# A minibinder for a BolA-like protein

Target, a BolA-like protein from Debaryomycetaceae: MSNPSTIIKSSDAPGPIEESIVEKLVNNLNPSYLKIANDSSKHAHHAGIRGATNVTESHFRIEVISNEFEGKNMPTRHRLIYSLLDDELKNKGVHALQMKTKTETESKK

Starting binder, 85 residues: GGLQATFRLTSDAIIIEVLAPDINDPDDDVTVVFYFQPSLPSQITEEYLDDIYDDVEDVLEDILSPRLMRRFERAYNRFKRRLLQ

Modelled complex:
């Protein structure tokens, strides 16, 4: 039996944008490990001048371990995740997405 | 490893992509994508680009070595000057 997926959310009550990110990554990458952190409160002081309406779910960090990354260099993995999260970045005001991506083999170093 | 940074202006967004070794774990590379949508092209002023930089810098300071941060800043300033011409 393979190990069950590990999904670590930012809190016990994540917002709707975080939940959408998690759902898309799980459904499309079948990760063995996904951790997501919401850093938006650390950056809220920048949002008002840019005219931003999203100040609570604007900055995320993700760590993803998935064998869907096998054979893909970092730019290719990045483009894959960016394409999956296009709506969140383009339409929902996610301003920053920090990503660490590994295959299961890479994660065992 | 070094810094790879790309800067794009599309019809409706400024997109910044950064790939670099994580200063907290140099064996790991980290990618950060920044996505900013001014409502109108006329809102892309020097003040706006400086505000974007402050947000970007705040994020990247936790990731990049001071040397790589200086390289990023120089690259951003070249991009800024191009947009303001």
């Amino acid at each position: 039996m393979s190990n069950p997926s590990t999904i670590i959310k930012s809190s016990d009550a994540p917002g709707p944008i975080e939940e959408s990110i998690v759902e898309k990554l799980v459904n499309n990458l079948n990760p063995s490990y996904l951790k997501i952190a919401n850093d938006s409160s650390k950056h809220a002081h920048h949002a008002g001048i840019r005219g931003a309406t999203n100040v609570t779910e604007s900055h995320f960090r993700i760590e993803v371990i998935s064998n869907e990354f096998e054979g893909k260099n970092m730019p290719t993995r990045h483009r894959l995740i960016y394409s999956l999260l296009d709506d969140e970045l383009k339409n929902k005001g996610v301003h920053a997405l920090q990503m660490k991506t590994k295959t299961e083999t890479e994660s065992k170093k | 490893g070094g810094l790879q940074a790309t800067f794009r202006l599309t019809s409706d967004a400024i997109i910044i992509e950064v790939l670099a070794p994580d200063i907290n774990d140099p064996d790991d590379d980290v990618t950060v994508v920044f996505y900013f949508q001014p409502s109108l092209p006329s809102q892309i002023t020097e003040e706006y680009l400086d505000d974007i930089y402050d947000d970007v810098e705040d994020v990247l300071e936790d990731i990049l070595s001071p040397r790589l941060m200086r390289r990023f800043e120089r690259a951003y300033n070249r991009f800024k000057r191009r947009l303001l011409q």

The binder's third strand pairs with the target backbone at H95, L97 and M99, its side chains reaching the target's helical residues H78, Y82 and L89. The binder's first helix faces target H43, H46, R50 and H59.

Structures and outcomes alike are computer predictions, not measurements. Each candidate is built on, and compared with, the current lead, initially the starting binder.

## 1. D55E and D58S

In the binder's helix, D55 touches target H46 and hydrogen-bonds to H59, while D58 bonds to target H43. With these swaps, predicted binding holds steady, and the lead stays. E55 keeps its partners and adds a bond to target H95, and S58 still bonds to H43. Preserving these polar links may explain the tolerance.

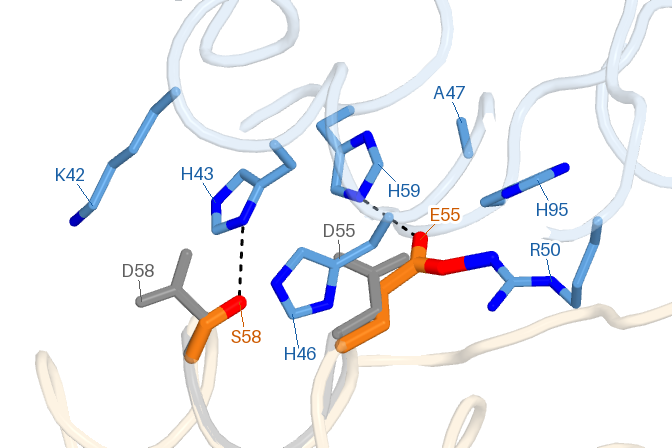
D55E and D58S near target H43, H59 and H95, with old side chains gray, new ones orange and target residues blue. The close-ups each come from a single predicted structure, whose polar contacts are dashed; some don't hold up in repeat predictions, and the text doesn't count them.

## 2. V32E and D55Y

Binder V32 rests against target Q98, and D55 against target H46 and H59. Predicted binding under these swaps is severely impaired. E32 still meets Q98, and Y55 keeps its partners while adding target I49. Losing a strand-favoring valine or the acid at 55 could be responsible.

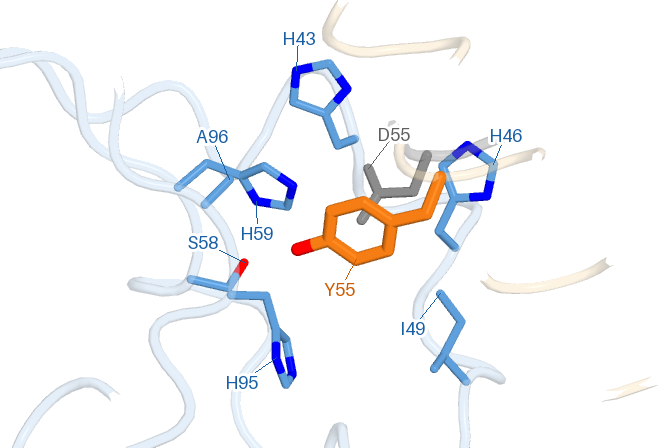
D55Y among target H46, I49 and H59.

## 3. D28L and F36Y

Binder loop residue D28 forms a salt bridge with target K102, and strand residue F36 touches target H95. This variant is predicted to bind about as well, and is not kept. L28 lies against target K100 and K102, perhaps offsetting the lost bridge, while Y36 preserves the ring contact.

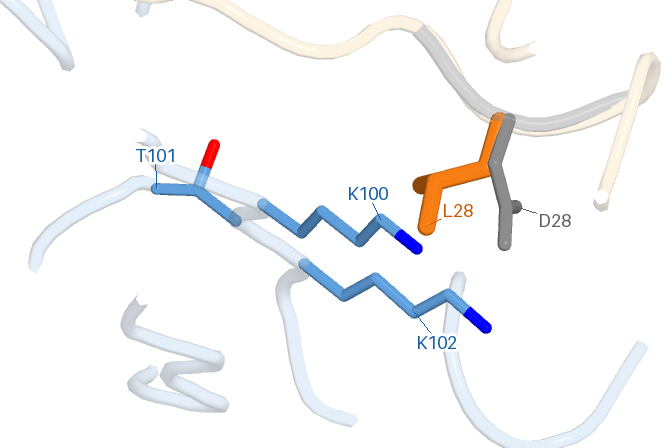
D28L beside target K100 and K102.

## 4. D29F and D55R

Binder D29 only grazes target M74, M99 and K100, while D55 bonds to target H59. Introduced into the current lead, the swaps produce a predicted loss in binding. F29 stays peripheral, and R55 loses the H59 bond. Arginine probably suits this histidine-rich patch poorly, especially with target R50 nearby.

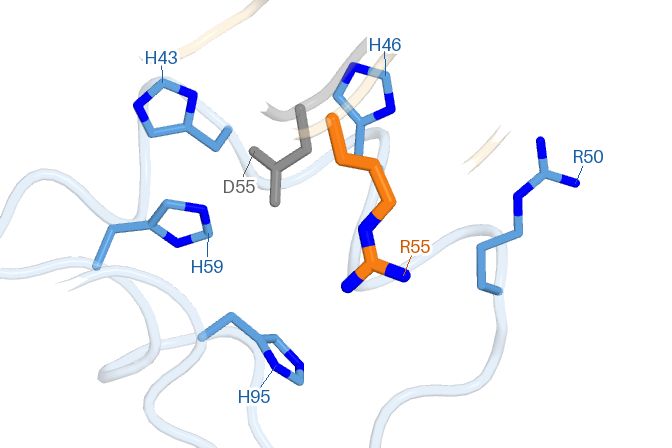
D55R near target H46, R50 and H59.

## 5. D55Y and I63L

Along the binder's helix, D55 meets target H46 and H59, and I63 meets target Q98. These swaps render the modelled binder less sticky. L63 keeps its contact, and Y55 spreads onto target H43, I49, H95 and A96. Broader contact may not repay the lost charge, though the leucine could also contribute.

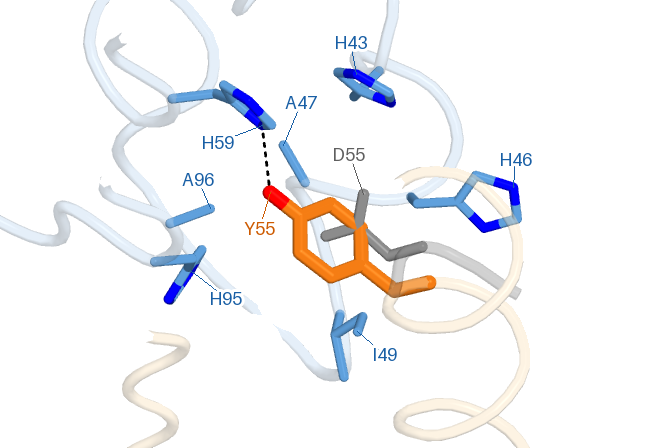
D55Y among target H43, H46, I49, H59, H95 and A96.

## 6. V33S and F34L

In the binder's pairing strand, V33 touches target Y82 and M99, and F34 covers target A96. With these swaps, predicted binding weakens. S33 hydrogen-bonds to Y82 but leaves M99, while L34 stays on A96. Both residues shed nonpolar surface, a plausible cost.

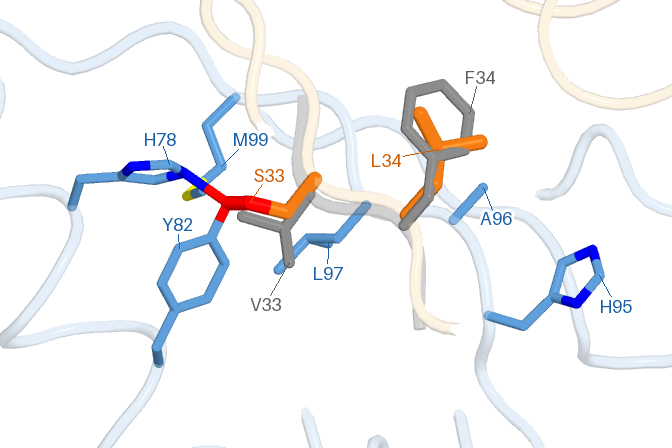
V33S and F34L near target Y82, A96 and M99.

## 7. D28N and V59I

Binder D28 pairs with target K102, and helix residue V59 touches target H43. Computed binding under these swaps is impaired. Neutral N28 loses the salt bridge; I59 still meets H43, but binder D58 lets go of it. Either loss could matter.

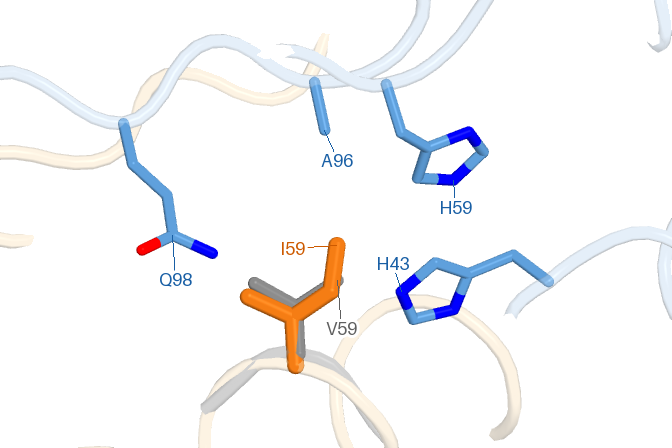
V59I near target H43, H59, A96 and Q98.

## 8. T31S and Y35V

In the binder's strand, T31 contacts target H78 and M99, and Y35 spans target Y82, L89 and K90. The variant is predicted to bind better and becomes the current lead.

The smaller side chains keep H78 and L89 respectively, and the backbone pairing survives. Binder V33 gains contact with target L89 and L97, and binder E17 forms a salt bridge with target R79. Less bulk may let the strand settle more snugly, although neither swap can be credited alone.

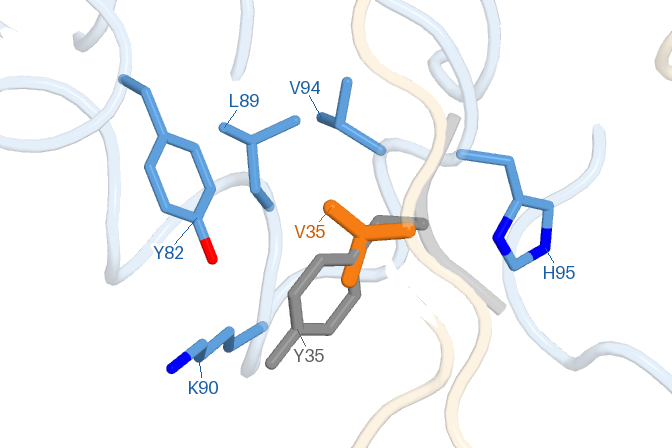
Y35V beside target Y82, L89 and K90.

## 9. D25E and D58S

Binder loop residue D25 scarcely reaches target K100, while D58 bonds to target H43. Introduced into the current lead, the swaps produce a predicted gain in binding, and both are carried forward.

The longer E25 forms a salt bridge with K100, S58 keeps the H43 bond, and binder D51 gains a bridge to target R50. Since D58S brings no gain alongside D55E in candidate 1, glutamate's reach is a plausible explanation, though it is never tested alone.

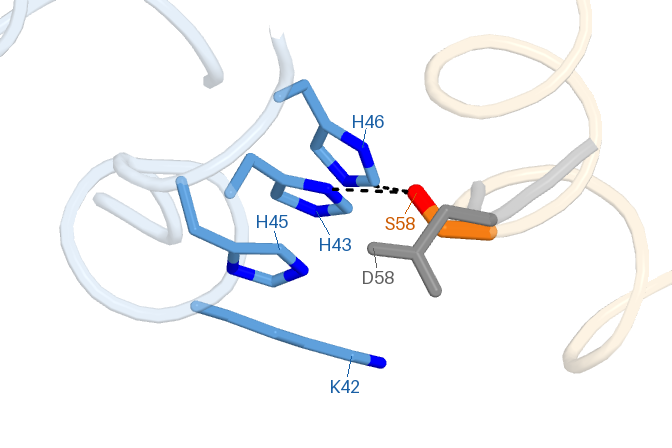
D58S near target K42, H43 and H46.

## 10. S31Y and Q37W

Binder S31 hydrogen-bonds to target H78, and loop residue Q37 to the backbone of target K90. The swaps leave the modelled binder less sticky. W37 bonds to the target's L89 backbone instead. Y31 touches H78 without a hydrogen bond, and binder E17 loses H78 altogether, suggesting crowding.

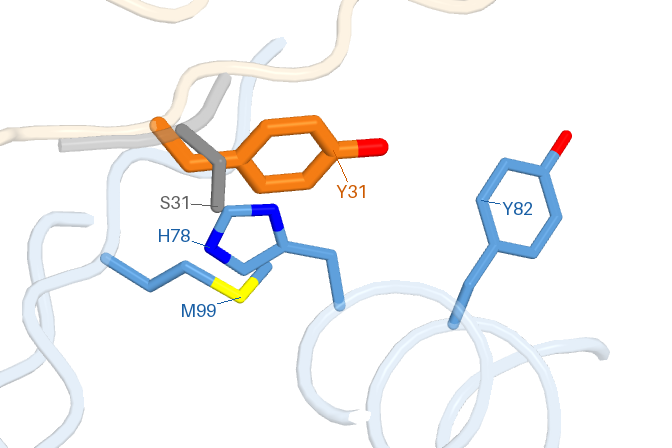
S31Y among target H78, Y82 and M99.

## 11. D51Y and I52K

In the binder's helix, D51 touches target A47 and pairs with R50, while I52 skims target G48. With these swaps, predicted binding weakens. Y51 bonds to the target backbone at H46 and A47, but the salt bridge disappears and K52 puts positive charge near R50. The electrostatic match probably suffers.

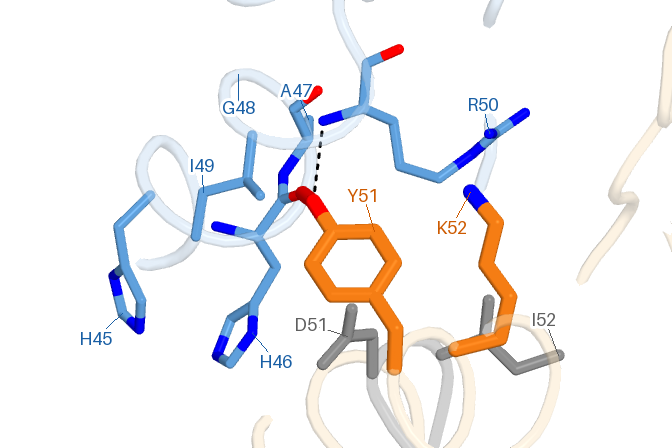
D51Y and I52K beside target H46, A47, G48 and R50.

## 12. D51Y and D55N

Binder D51 and D55 engage target R50 and H59 respectively. Predicted binding under these swaps is greatly impaired. Y51 lies against target H46 and R50, and N55 retains the H59 bond. Asparagine resembles aspartate in shape but is neutral, so removing both charges is the likely cost.

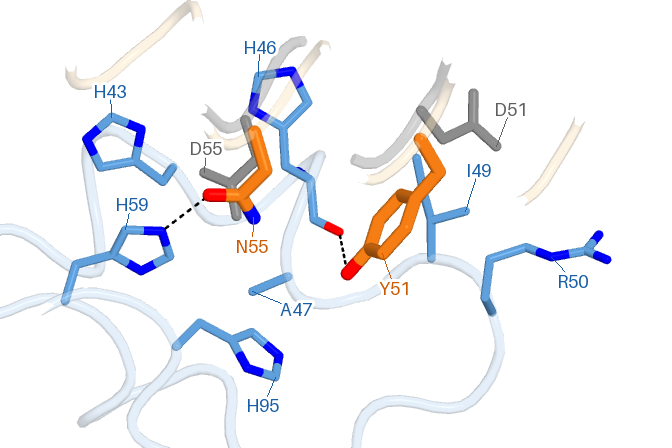
D51Y and D55N near target H46, R50 and H59.

## 13. S31T and V35Y

These swaps restore the starting residues where binder S31 meets target H78 and V35 meets target L89. The variant is predicted to bind worse. T31 regains target M99 and Y35 target K90, but binder E17, L19 and D29 lose interactions with the target helix carrying H78. This supports the idea that bulk here disturbs the neighbors.

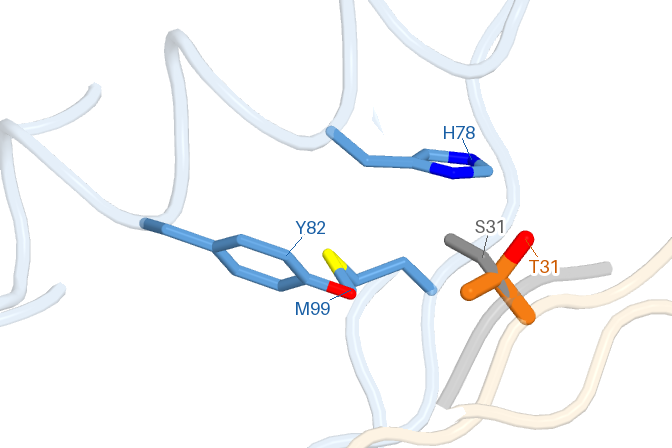
S31T among target H78, Y82 and M99.

## 14. F34Y and V35I

Binder F34 covers target A96, and V35 touches target L89. In the current lead, these swaps produce a large predicted loss in binding. Both new residues keep their partners, while binder E17 loses target H78 and binder D29 loses target M74. A tight fit may be upset, but the contacts do not explain so large a drop.

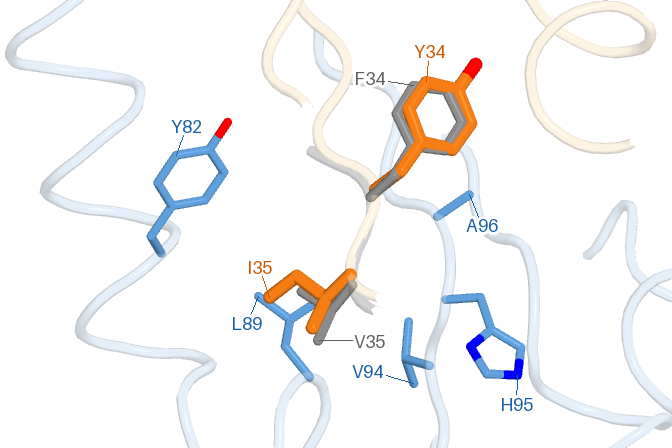
F34Y and V35I near target L89, H95 and A96.

## 15. E17D and D29E

E17, on the binder's second strand, bonds to target H78, and binder D29 touches target M74. The swaps make the modelled binder no more or less sticky, and the lead stands. E29 keeps M74, while the shorter D17 hardly reaches H78. That bond therefore seems dispensable, and its loss is unlikely to explain other setbacks alone.

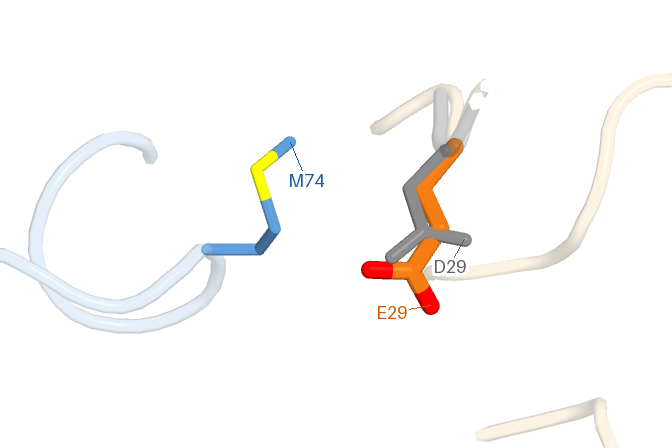
D29E beside target M74.

## 16. Q37K and S58H

Binder Q37 bonds to the target's K90 backbone, and S58 to target H43. With these swaps, predicted binding holds steady, and neither is kept. K37 preserves the backbone bond, while H58 makes only faint contact with H43. A new salt bridge from binder E17 to target R79 may offset one lost between binder D62 and target K42.

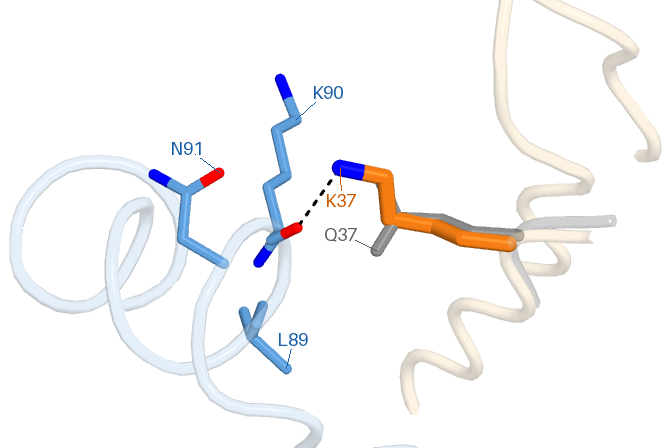
Q37K beside target L89, K90 and N91.

## 17. V33E and F36Y

Binder V33 nestles against target Y82 and L89, and F36 against target H95. Computed binding under these swaps is impaired. Y36 keeps its contact, and E33 adds a bond to target H78 but brings charge onto a largely nonpolar surface. Since candidate 3 tolerates F36Y, the glutamate is the likelier cause.

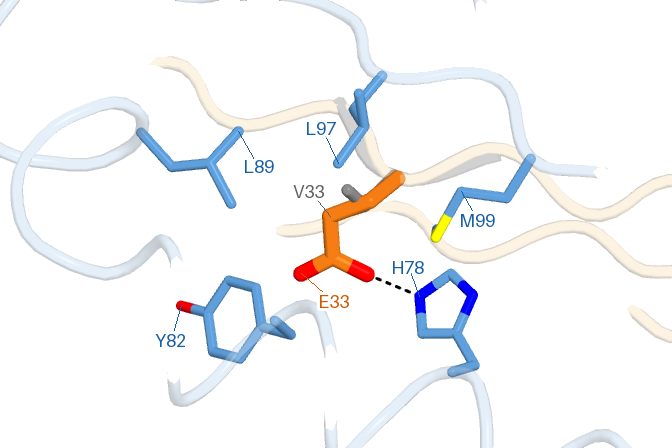
V33E among target H78, Y82 and L89.

## 18. S58Q and I63Q

In the binder's helix, S58 bonds to target H43, and I63 touches target Q98. This variant is expected to bind worse. Q58 bonds instead to target H46 and the K42 backbone, Q63 stays on Q98, and binder D62 loses its bridge to K42. That rearrangement or the loss of nonpolar isoleucine may be responsible.

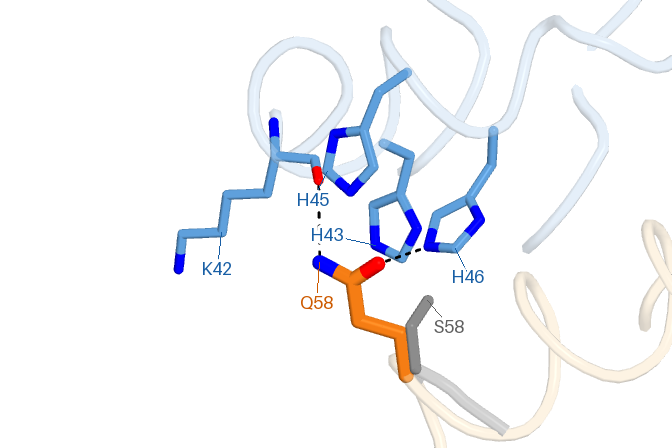
S58Q near target K42, H43 and H46.

## 19. V33R and F36E

Binder V33 contacts target Y82 and L89, while F36 meets target H95. Introduced into the current lead, the swaps produce a predicted loss in binding. E36 gains a salt bridge to target R50 and a bond to H95, but R33 loses L89. This again suggests that position 33 prefers a nonpolar residue, though losing the ring at 36 may also count.

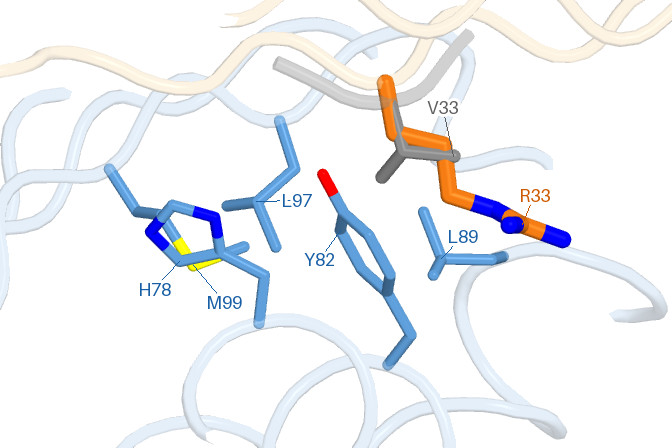
V33R among target H78, Y82 and L89.

## What the target wants

The best design is candidate 9, which carries D25E, T31S, Y35V and D58S. It is predicted to bind far better than the start, with a confidently modelled interface.

Final binder: GGLQATFRLTSDAIIIEVLAPDINEPDDDVSVVFVFQPSLPSQITEEYLDDIYDDVESVLEDILSPRLMRRFERAYNRFKRRLLQ

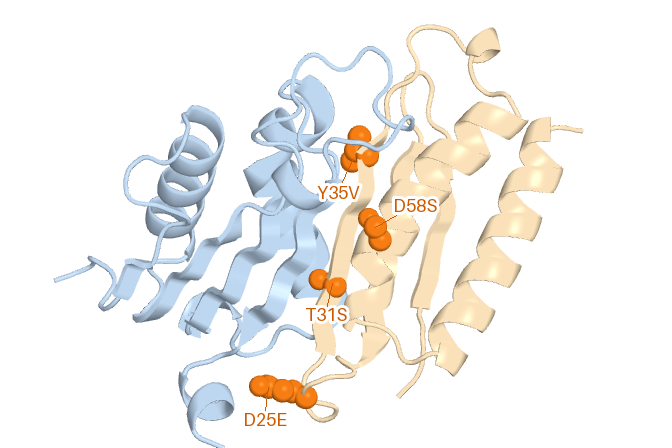
The final complex, with the target pale blue, the binder pale orange and the swapped side chains as orange spheres.

The predictions favor a binder strand that pairs with target H95, L97 and M99 and turns compact side chains toward H78, Y82 and L89: serine at 31 and valine at 33 and 35. Alternating with these, the best design keeps V32, F34 and an aromatic ring at 36.

Around this strand, they favor acids: binder D22 and E25 toward target K100, binder D51 toward target R50, and aspartate or glutamate at 55 toward target H59. Binder positions 17, 28, 29, 37 and 58 appear to tolerate some substitutions.

They disfavor extra bulk at binder positions 31 and 35, polar or charged residues at 33, positive charge near target R50, and removal of the acids at 51 and 55, even when the replacement touches more of the target. Because every candidate combines two swaps, these preferences for single positions remain inferences.